# An antibody Fv against a DUF6950 family protein

The target was a DUF6950 family protein from Sinorhizobium, possibly a single domain of it. Its site combined loops and strands with a short stretch of helix, offering nonpolar patches beside exposed arginines.

Target sequence: MRETLAQFIAANSAMPWTPGGAVDCCLALAEWAIWLGYPDPAAHLRGAYEPGQGQLDILARYGGALPLVASCAAAIGGRPVAVPEIGNIGVVGSARNPLRQFGVIHDGHSWLTRTPTGWTTVSAKALGIWKI

Starting Fv: VH: QVQLQHSGGGLEQPGGSLRISCAASGFDFSNSQMSWVRQAPGKGLQWVSTIKGRGGTTHYADSVRGRFTVSRDTSKNMVYLQMNSLRVEDTALYYCVKLDIFDDFWGQGTLVTVSS VL: DIQMTQSPATLSVSPGETVTLSCRASQSLYDFFAWYRHKAGQAPMILVSGANLLDSGAPARFSGSGYGTEFTLTITSLQSEDFAVYYCLQILADPYTFGQGTKVEVK

Backbone model:
């Protein structure tokens, strides 16, 4: 798992970031699922929105990043867990603004999130965790 | 709950040195980036420096590079700003800030005054 | 470094008015953008994160919009505590940078 995740992070960090925003950090989790051999759990979202307002409409439709990621995790048989392990996917949220939620992958020590410049560590409240 | 407690500050002469400190609690300090932001009297907010989490890099505004050093002590949950070769222009209220893409939390600030 | 340019520099308005502040970035930020209100003698207060997400501690009369290089903050029914300086902030790339500020003052 550790070597597989490291290879994914290296490969995915080289990919362009488009069209950005909270939905795109959740799509990075779908890329991880594809890397592990699952069917694309987010196929219905690709090309389905415009940057800016379109991504906000997707988030509003699902009620935020947490329900969106939970829906995608369930579609590939992901199992909710309480304690994160390496390779687990999750959603973390702002301590002050819970509507600011991001998709994350656990590296065994920290949560990682995809930003336009690559993957970075983050510290925030875990709102949901899935083993896939 | 997040707390950022300032210490240090005070009056110094041009060319002098001062260290200001920030004690952090209520979050995963070792993985968090920490920043110093200042406001000089009658001026806007200015980013001063950032230290990244997990042995990450340090970054500085051009106006302080080579004179200021940001550091952390993970065992004590402390962030430091060592200010050398102080100038009158460094007179400001200095904030310790947990500032990232998810959250921001600001300390109360500590005043640094540099005058003859 | 990413340059952040706010307009107007100063805005003179009466209480109860609706105002819109602008911030332009020198490159696309996507939504890695925040608005702050800064009242003298207090720490800066975040109003909006992610370009359009109202902070839970911010009054409902504030709203943000924008994506990429152009962002706005709207304040409806301006209150006495809203006469302050407003800053935009980019958090996409180090070093993080503030705009120069917009001062909102009583007409």
């Amino acid at each position: 798992m550790r070597e597989t995740l490291a290879q994914f992070i290296a490969a995915n960090s080289a990919m362009p970031w488009t069209p950005g925003g909270a939905v795109d950090c959740c799509l990075a989790l779908a890329e991880w699922a594809i890397w592990l051999g699952y069917p694309d759990p987010a196929a219905h979202l690709r090309g389905a929105y415009e940057p800016g307002q379109g991504q906000l409409d997707i988030l509003a439709r699902y009620g935020g990043a947490l329900p969106l990621v939970a829906s995608c995790a369930a579609a590939i048989g992901g199992r909710p867990v309480a304690v994160p392990e390496i390779g687990n996917i999750g959603v973390v949220g702002s301590a002050r603004n819970p509507l600011r939620q991001f998709g994350v992958i656990h590296d065994g020590h920290s949560w990682l999130t995809r930003t336009p410049t690559g993957w970075t560590t983050v510290s925030a409240k875990a709102l949901g965790i899935w083993k896939i | 709950q997040v707390q950022l407690q300032h210490s240090g500050g005070g009056l110094e002469q041009p060319g002098g040195s001062l260290r200001i400190s920030c004690a952090a609690s209520g979050f995963d300090f070792s993985n968090s980036q920490m920043s110093w932001v200042r406001q000089a009297p009658g001026k806007g907010l200015q980013w001063v420096s950032t230290i990244k989490g997990r042995g990450g890099t340090t970054h500085y505004a051009d106006s302080v590079r080579g004179r200021f050093t940001v550091s952390r002590d993970t065992s004590k949950n402390m962030v430091y700003l060592q200010m050398n070769s102080l100038r009158v222009e460094d007179t400001a209220l200095y904030y310790c800030v947990k500032l990232d893409i998810f959250d921001d939390f600001w300390g109360q600030g500590t005043l640094v005054t540099v005058s003859s | 470094d990413i340059q952040m340019t706010q307009s107007p520099a100063t805005l003179s308005v009466s209480p109860g008015e609706t105002v819109t502040l602008s911030c332009r970035a020198s490159q696309s930020l996507y939504d890695f953008f925040a608005w702050y209100r800064h009242k003298a003698g207090q720490a800066p207060m975040i109003l909006v994160s992610g370009a359009n997400l109202l902070d839970s501690g911010a009054p409902a009369r504030f709203s943000g919009s924008g994506y990429g290089t152009e962002f706005t903050l709207t304040i409806t029914s301006l209150q006495s505590e809203d006469f302050a300086v407003y800053y935009c902030l980019q958090i996409l790339a180090d070093p993080y940078t503030f705009g120069q500020g917009t001062k909102v003052e009583v007409k």

Residues are numbered sequentially along each chain, not by an antibody convention. All structures were modeled, and every effect on binding is a prediction drawn from them, not a measurement. Each design was compared with the working design, the best one up to that point.

## The heavy-chain loops at target R96 and H109

The first design carried heavy-chain F105N, replacing a CDR-H3 ring that lay against target R96. Predicted binding suffered. N105 found no lasting partner and the pose shifted, drawing heavy-chain F102 off target V92 and V122. The ring had probably helped position the loop by giving the arginine a broad face to rest on.

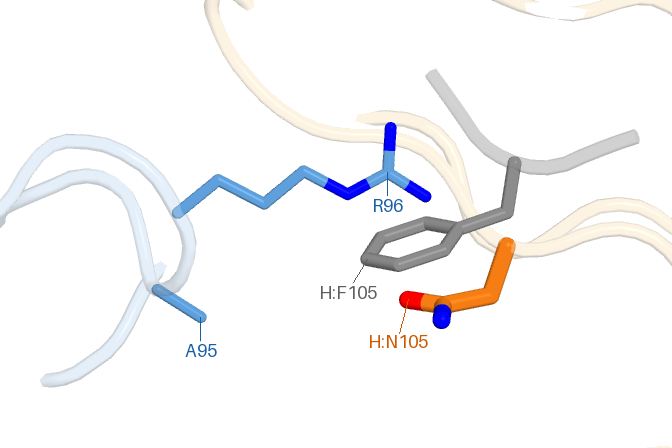
Heavy-chain F105N near target A95 and R96, with the old side chain gray, the new one orange and target residues blue. Dashes in these pictures mark polar contacts in a single prediction; the description keeps to bonds found in a majority of the models.

Heavy-chain R54N replaced a CDR-H2 arginine that packed on target H109 and hydrogen-bonded to S110. The computed outcome was a wash. N54 only grazed H109, while backbone hydrogen bonds appeared elsewhere, to target S123 and R100. Either these compensated or the arginine had contributed little.

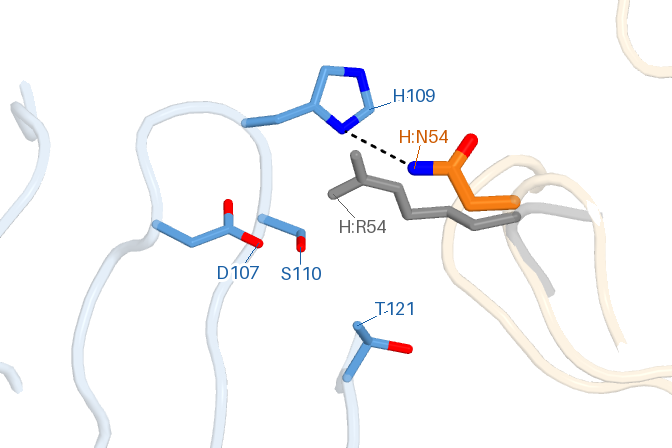
Heavy-chain R54N with target D107, H109, S110 and T121.

## CDR-L1 and CDR-H3 around target P116 and R96

Light-chain Y30L removed a ring that rested on target W17 and P116. The models marked it as a likely setback. L30 settled against target P19 instead, and light-chain F32 lost touch with T115, suggesting that the leucine favored a poorer seating of the loop.

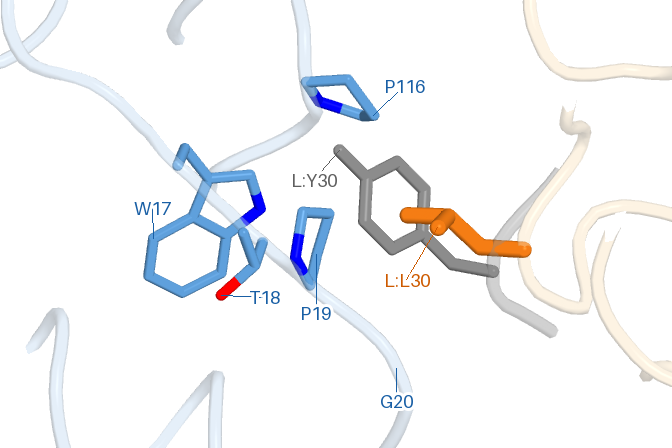
Light-chain Y30L with target W17, P19 and P116.

Light-chain F32V shortened a side chain that covered target T115 and P116. With valine in place, predicted affinity was essentially unchanged. V32 still reached P116, so a small nonpolar group apparently sufficed against the proline.

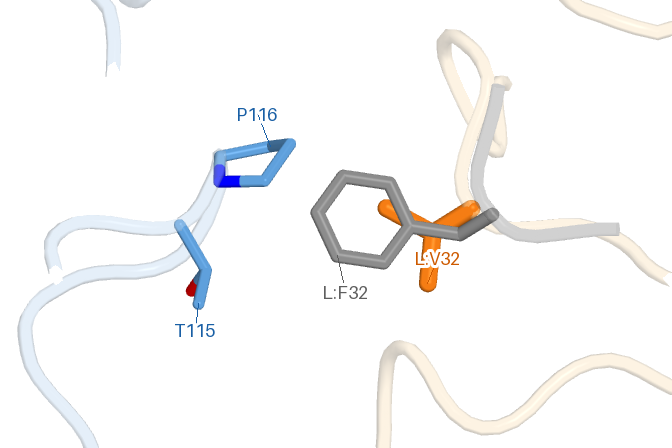
Light-chain F32V with target T115 and P116.

The next design combined heavy-chain D103Y + light-chain D31T + light-chain S49G. D103 had packed on target S94 and hydrogen-bonded to the A95 backbone, D31 had brushed target G21, A22 and Q55, and S49 had hydrogen-bonded to target R100. Predicted binding suffered badly, and the complex could not be modeled reliably. Removing polar anchors while adding a bulky ring may have been responsible, but no substitution could be singled out.

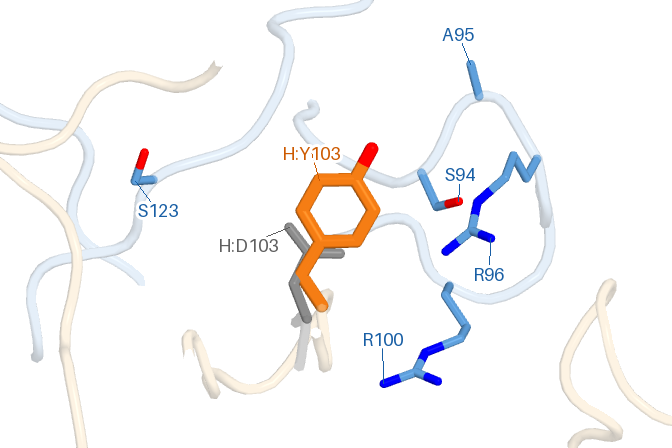
Heavy-chain D103Y with target S94, A95, R96 and R100.

Light-chain Y30N revisited the tyrosine on target W17 and P116. Against the working design, the predicted result was a draw. N30 scarcely reached P116, while heavy-chain I101 gained contacts with target R100 and V122. The ring was therefore not essential, and leucine's penalty may have come from its rearranged packing, although the contacts did not settle this.

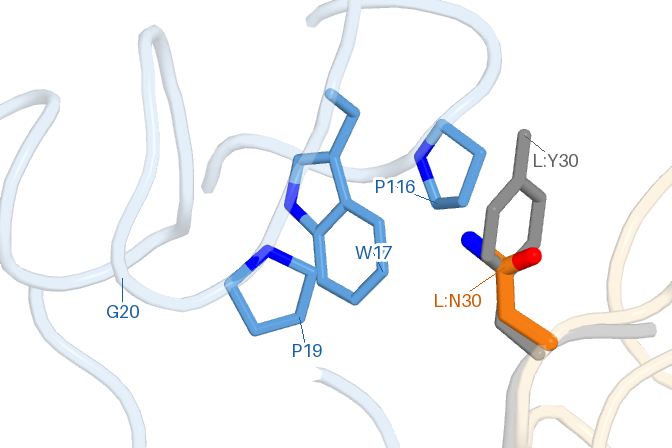
Light-chain Y30N with target W17, P19 and P116.

Heavy-chain F105D put an acid in place of the ring on target R96. This was likely a step backward for binding. D105 formed a salt bridge with R96, but heavy-chain N31 and R54 lost contacts with target S110 and H109, respectively. Since asparagine had also fared poorly, the position seemed to need bulk or aromatic surface that charge pairing could not replace.

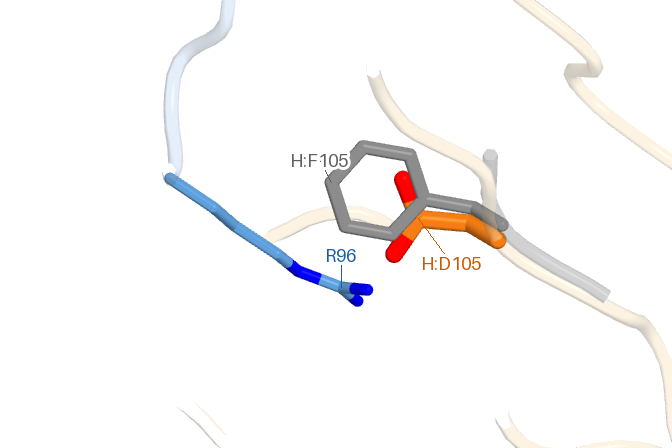
Heavy-chain F105D with target R96, the old binder laid onto the new pose.

## The target helix and the strands under the heavy chain

Light-chain N52F enlarged a CDR-L2 residue that touched target L56. Affinity was expected to stay about level. The ring kept L56 and added target G52, but this extra coverage of the helix region was perhaps too shallow to matter.

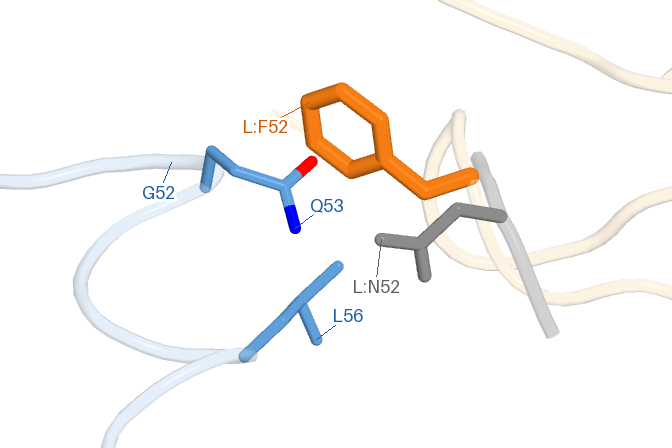
Light-chain N52F with target G52, Q53 and L56.

Heavy-chain I101F + light-chain D31G + light-chain L53A came together. I101 had lightly touched target R100, F102 and T113, D31 had skimmed target G21, A22 and Q55, and L53 had packed on target R100. Modeled binding deteriorated sharply, leaving no trustworthy pose. Crowding in CDR-H3, a loosened CDR-L1 and lost packing on R100 were all plausible causes that could not be separated.

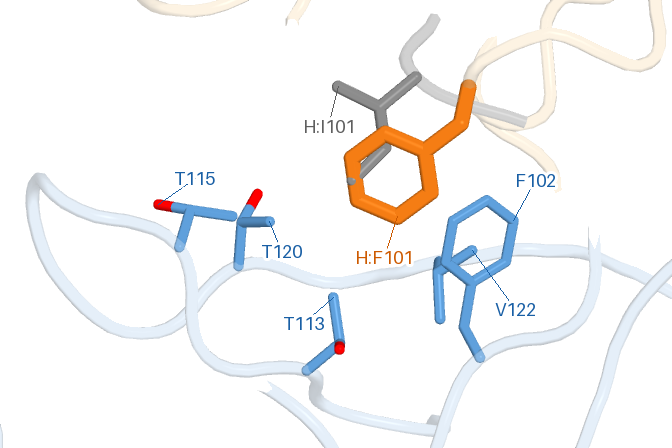
Heavy-chain I101F with target F102, T113, T120 and V122.

Heavy-chain G53P replaced a CDR-H2 glycine that had no regular contact with the target. The computed outcome was a gain, and this became the working design. P53 packed on target T121, while heavy-chain I101 gained a backbone hydrogen bond to target R100 and packing on V122. Proline probably supplied a small nonpolar surface for the threonine and also stiffened the loop.

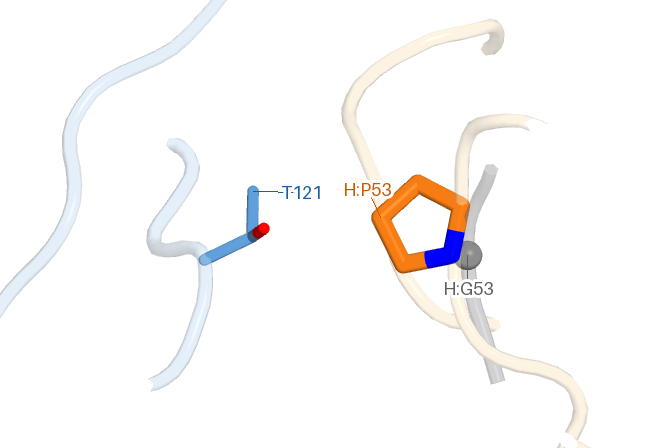
Heavy-chain G53P with target T121.

## The target surface from V92 to R100 and T120 to A124

Light-chain S56L changed a serine that packed on target R96 and bonded to its backbone through both side chain and main chain. It was likely neutral for binding. Leucine gave up the side-chain hydrogen bond but kept the backbone pairing and the packing, which seemed to be the more important parts.

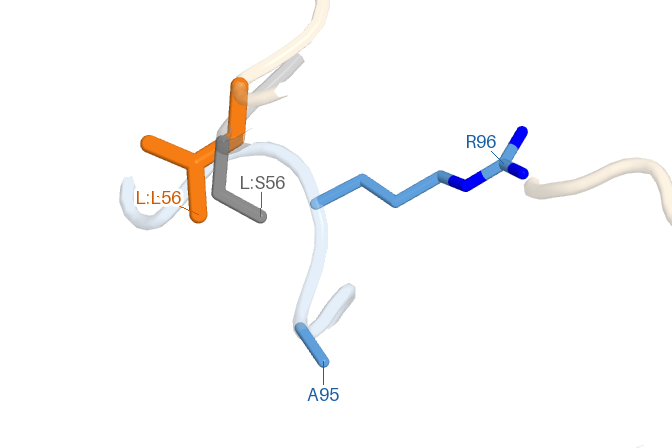
Light-chain S56L with target A95 and R96.

Heavy-chain D100W replaced an aspartate hydrogen-bonded to the backbone of target S123. Once tryptophan was in the sequence, predicted affinity fell. W100 packed on target T113 and V122, but heavy-chain I101 lost its hold on V122 and R100. The large ring appeared to win its contacts at its neighbor's expense.

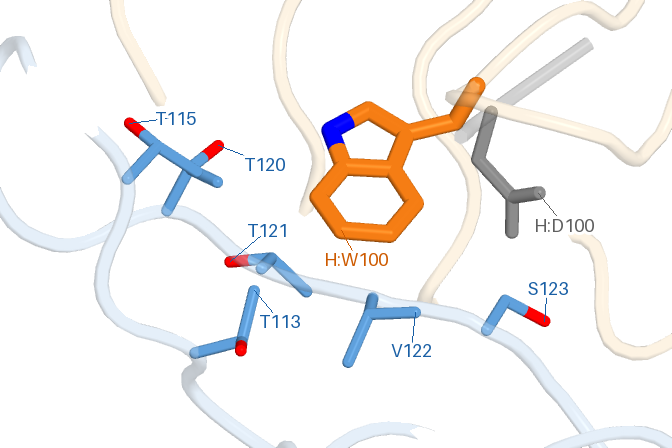
Heavy-chain D100W with target T113, V122 and S123.

Heavy-chain F102V trimmed a ring that spread across target V92, G93, S94, R100, Q101, F102, V122 and A124. Predicted binding improved, and the substitution joined the working design. Valine retained target S94, F102, V122 and A124, while heavy-chain D103 gained a hydrogen bond to the target A95 backbone and a salt bridge with R96. The smaller side chain probably let the loop seat its polar groups better.

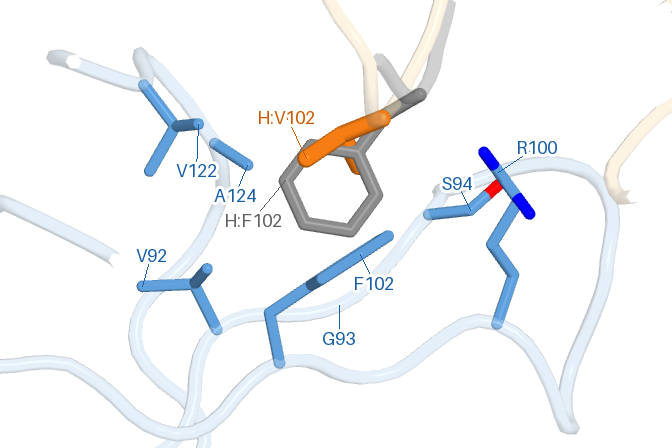
Heavy-chain F102V with target V92, S94, R100, F102, V122 and A124.

## The CDR-L2 face and the heavy-chain edge

Light-chain L53F enlarged a leucine lying on target L99 and R100. The modeled outcome was about even, and the substitution was set aside. F53 kept those partners and reached target L56 and N97, but the wider footprint alone brought no evident benefit.

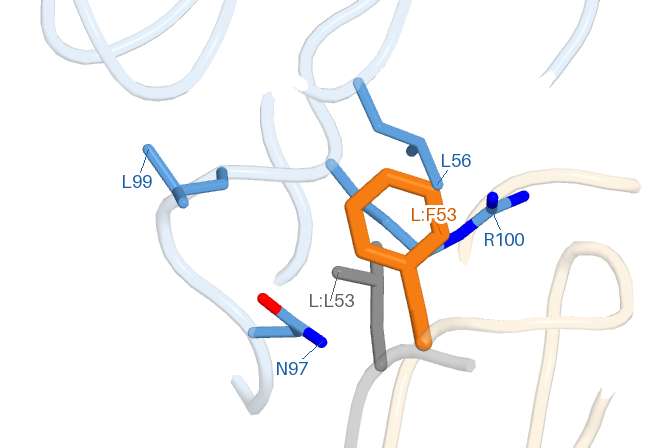
Light-chain L53F with target L56, N97, L99 and R100.

Heavy-chain G55T added a side chain at a CDR-H2 position with no persistent target contact. It was likely a wash for binding. T55 also stayed clear of the target, and small gains and losses elsewhere, including loss of the heavy-chain D103 salt bridge, apparently balanced out.

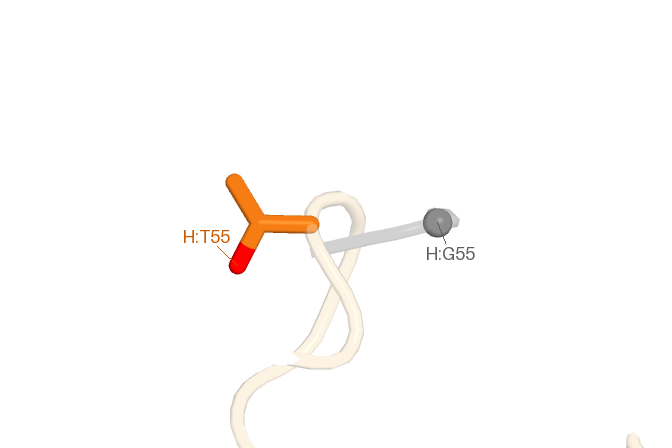
Heavy-chain G55T, with no target residue close enough to be drawn.

Another design combined heavy-chain D100H + light-chain A51I + light-chain L53F. D100 had bonded to the target S123 backbone, A51 had lacked a steady partner, and L53 had rested on target L99 and R100. Predicted affinity rose, and all three entered the working design.

H100 packed on and hydrogen-bonded to target T120, which heavy-chain I101 now also touched. Unlike tryptophan, the smaller polar ring seemed to leave its neighbor room. I51 covered target G52, Q55 and L56, while F53 again spanned L56, N97, L99 and R100, so the pair may have formed a joint nonpolar patch over the helix. L53F alone had been neutral and the others were not tested singly, so the gain belonged to the combination.

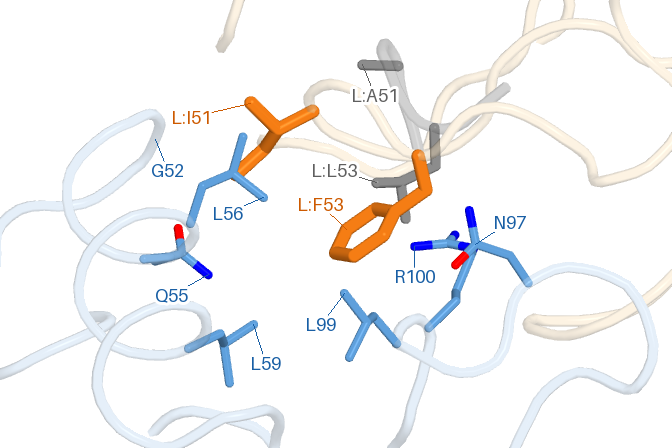
Light-chain A51I and L53F with target G52, Q55, L56, N97, L99 and R100.

Light-chain L54N + S56Q + L92R altered CDR-L2 and CDR-L3 together. L54 had made a backbone hydrogen bond to target N97, S56 had paired with target R96, and L92 had packed on target P116 and T117. Predicted binding suffered heavily. N54 lost contact, Q56 left R96 and merely brushed R100, and R92 kept only P116. Heavy-chain I101 and D103 lost contacts too. Detachment of CDR-L2 from the R96 loop was a plausible cause, though the substitutions' separate shares were unknown.

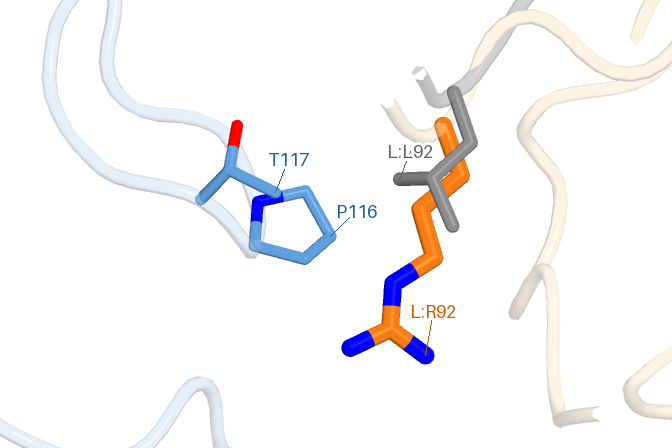
Light-chain L92R with target P116 and T117.

## The assembled interface

The best design carried heavy-chain G53P + D100H + F102V and light-chain A51I + L53F. It was predicted to bind far better than the starting Fv, with a confidently modeled interface.

Final Fv: VH: QVQLQHSGGGLEQPGGSLRISCAASGFDFSNSQMSWVRQAPGKGLQWVSTIKPRGGTTHYADSVRGRFTVSRDTSKNMVYLQMNSLRVEDTALYYCVKLHIVDDFWGQGTLVTVSS VL: DIQMTQSPATLSVSPGETVTLSCRASQSLYDFFAWYRHKAGQAPMILVSGINFLDSGAPARFSGSGYGTEFTLTITSLQSEDFAVYYCLQILADPYTFGQGTKVEVK

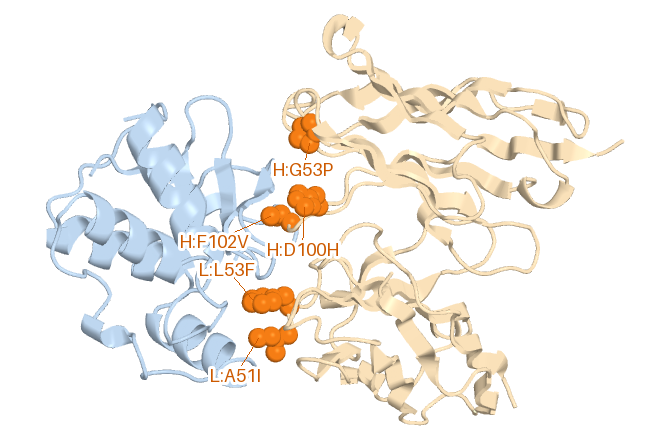
The final complex, with the target pale blue, the binder pale orange and side chains that differ from the start shown as orange spheres.

## What the target asked of a binder

The predictions favored compact nonpolar residues on the target strands: heavy-chain P53 against T121, I101 against F102, T113, T120 and V122, and V102 against S94, F102 and A124. Histidine at heavy-chain 100 beside target T120 was favored in combination with light-chain I51 and F53 around target L56.

Polar recognition centered on target S94 to R100. Heavy-chain D103 supplied hydrogen bonds, heavy-chain D104 and light-chain D55 paired with target R96, light-chain S49 held R100, and the backbone of light-chain L54 and S56 bonded to N97 and R96. Light-chain Y30, F32 and L92 covered target P116, although asparagine at 30 or valine at 32 was tolerated.

The models argued against small polar replacements for heavy-chain F105, tryptophan at heavy-chain 100, leucine at light-chain 30, and changing several anchoring residues at once. Extra contacts alone were a poor guide, and the favored side chains tended to be those that left their neighbors well seated.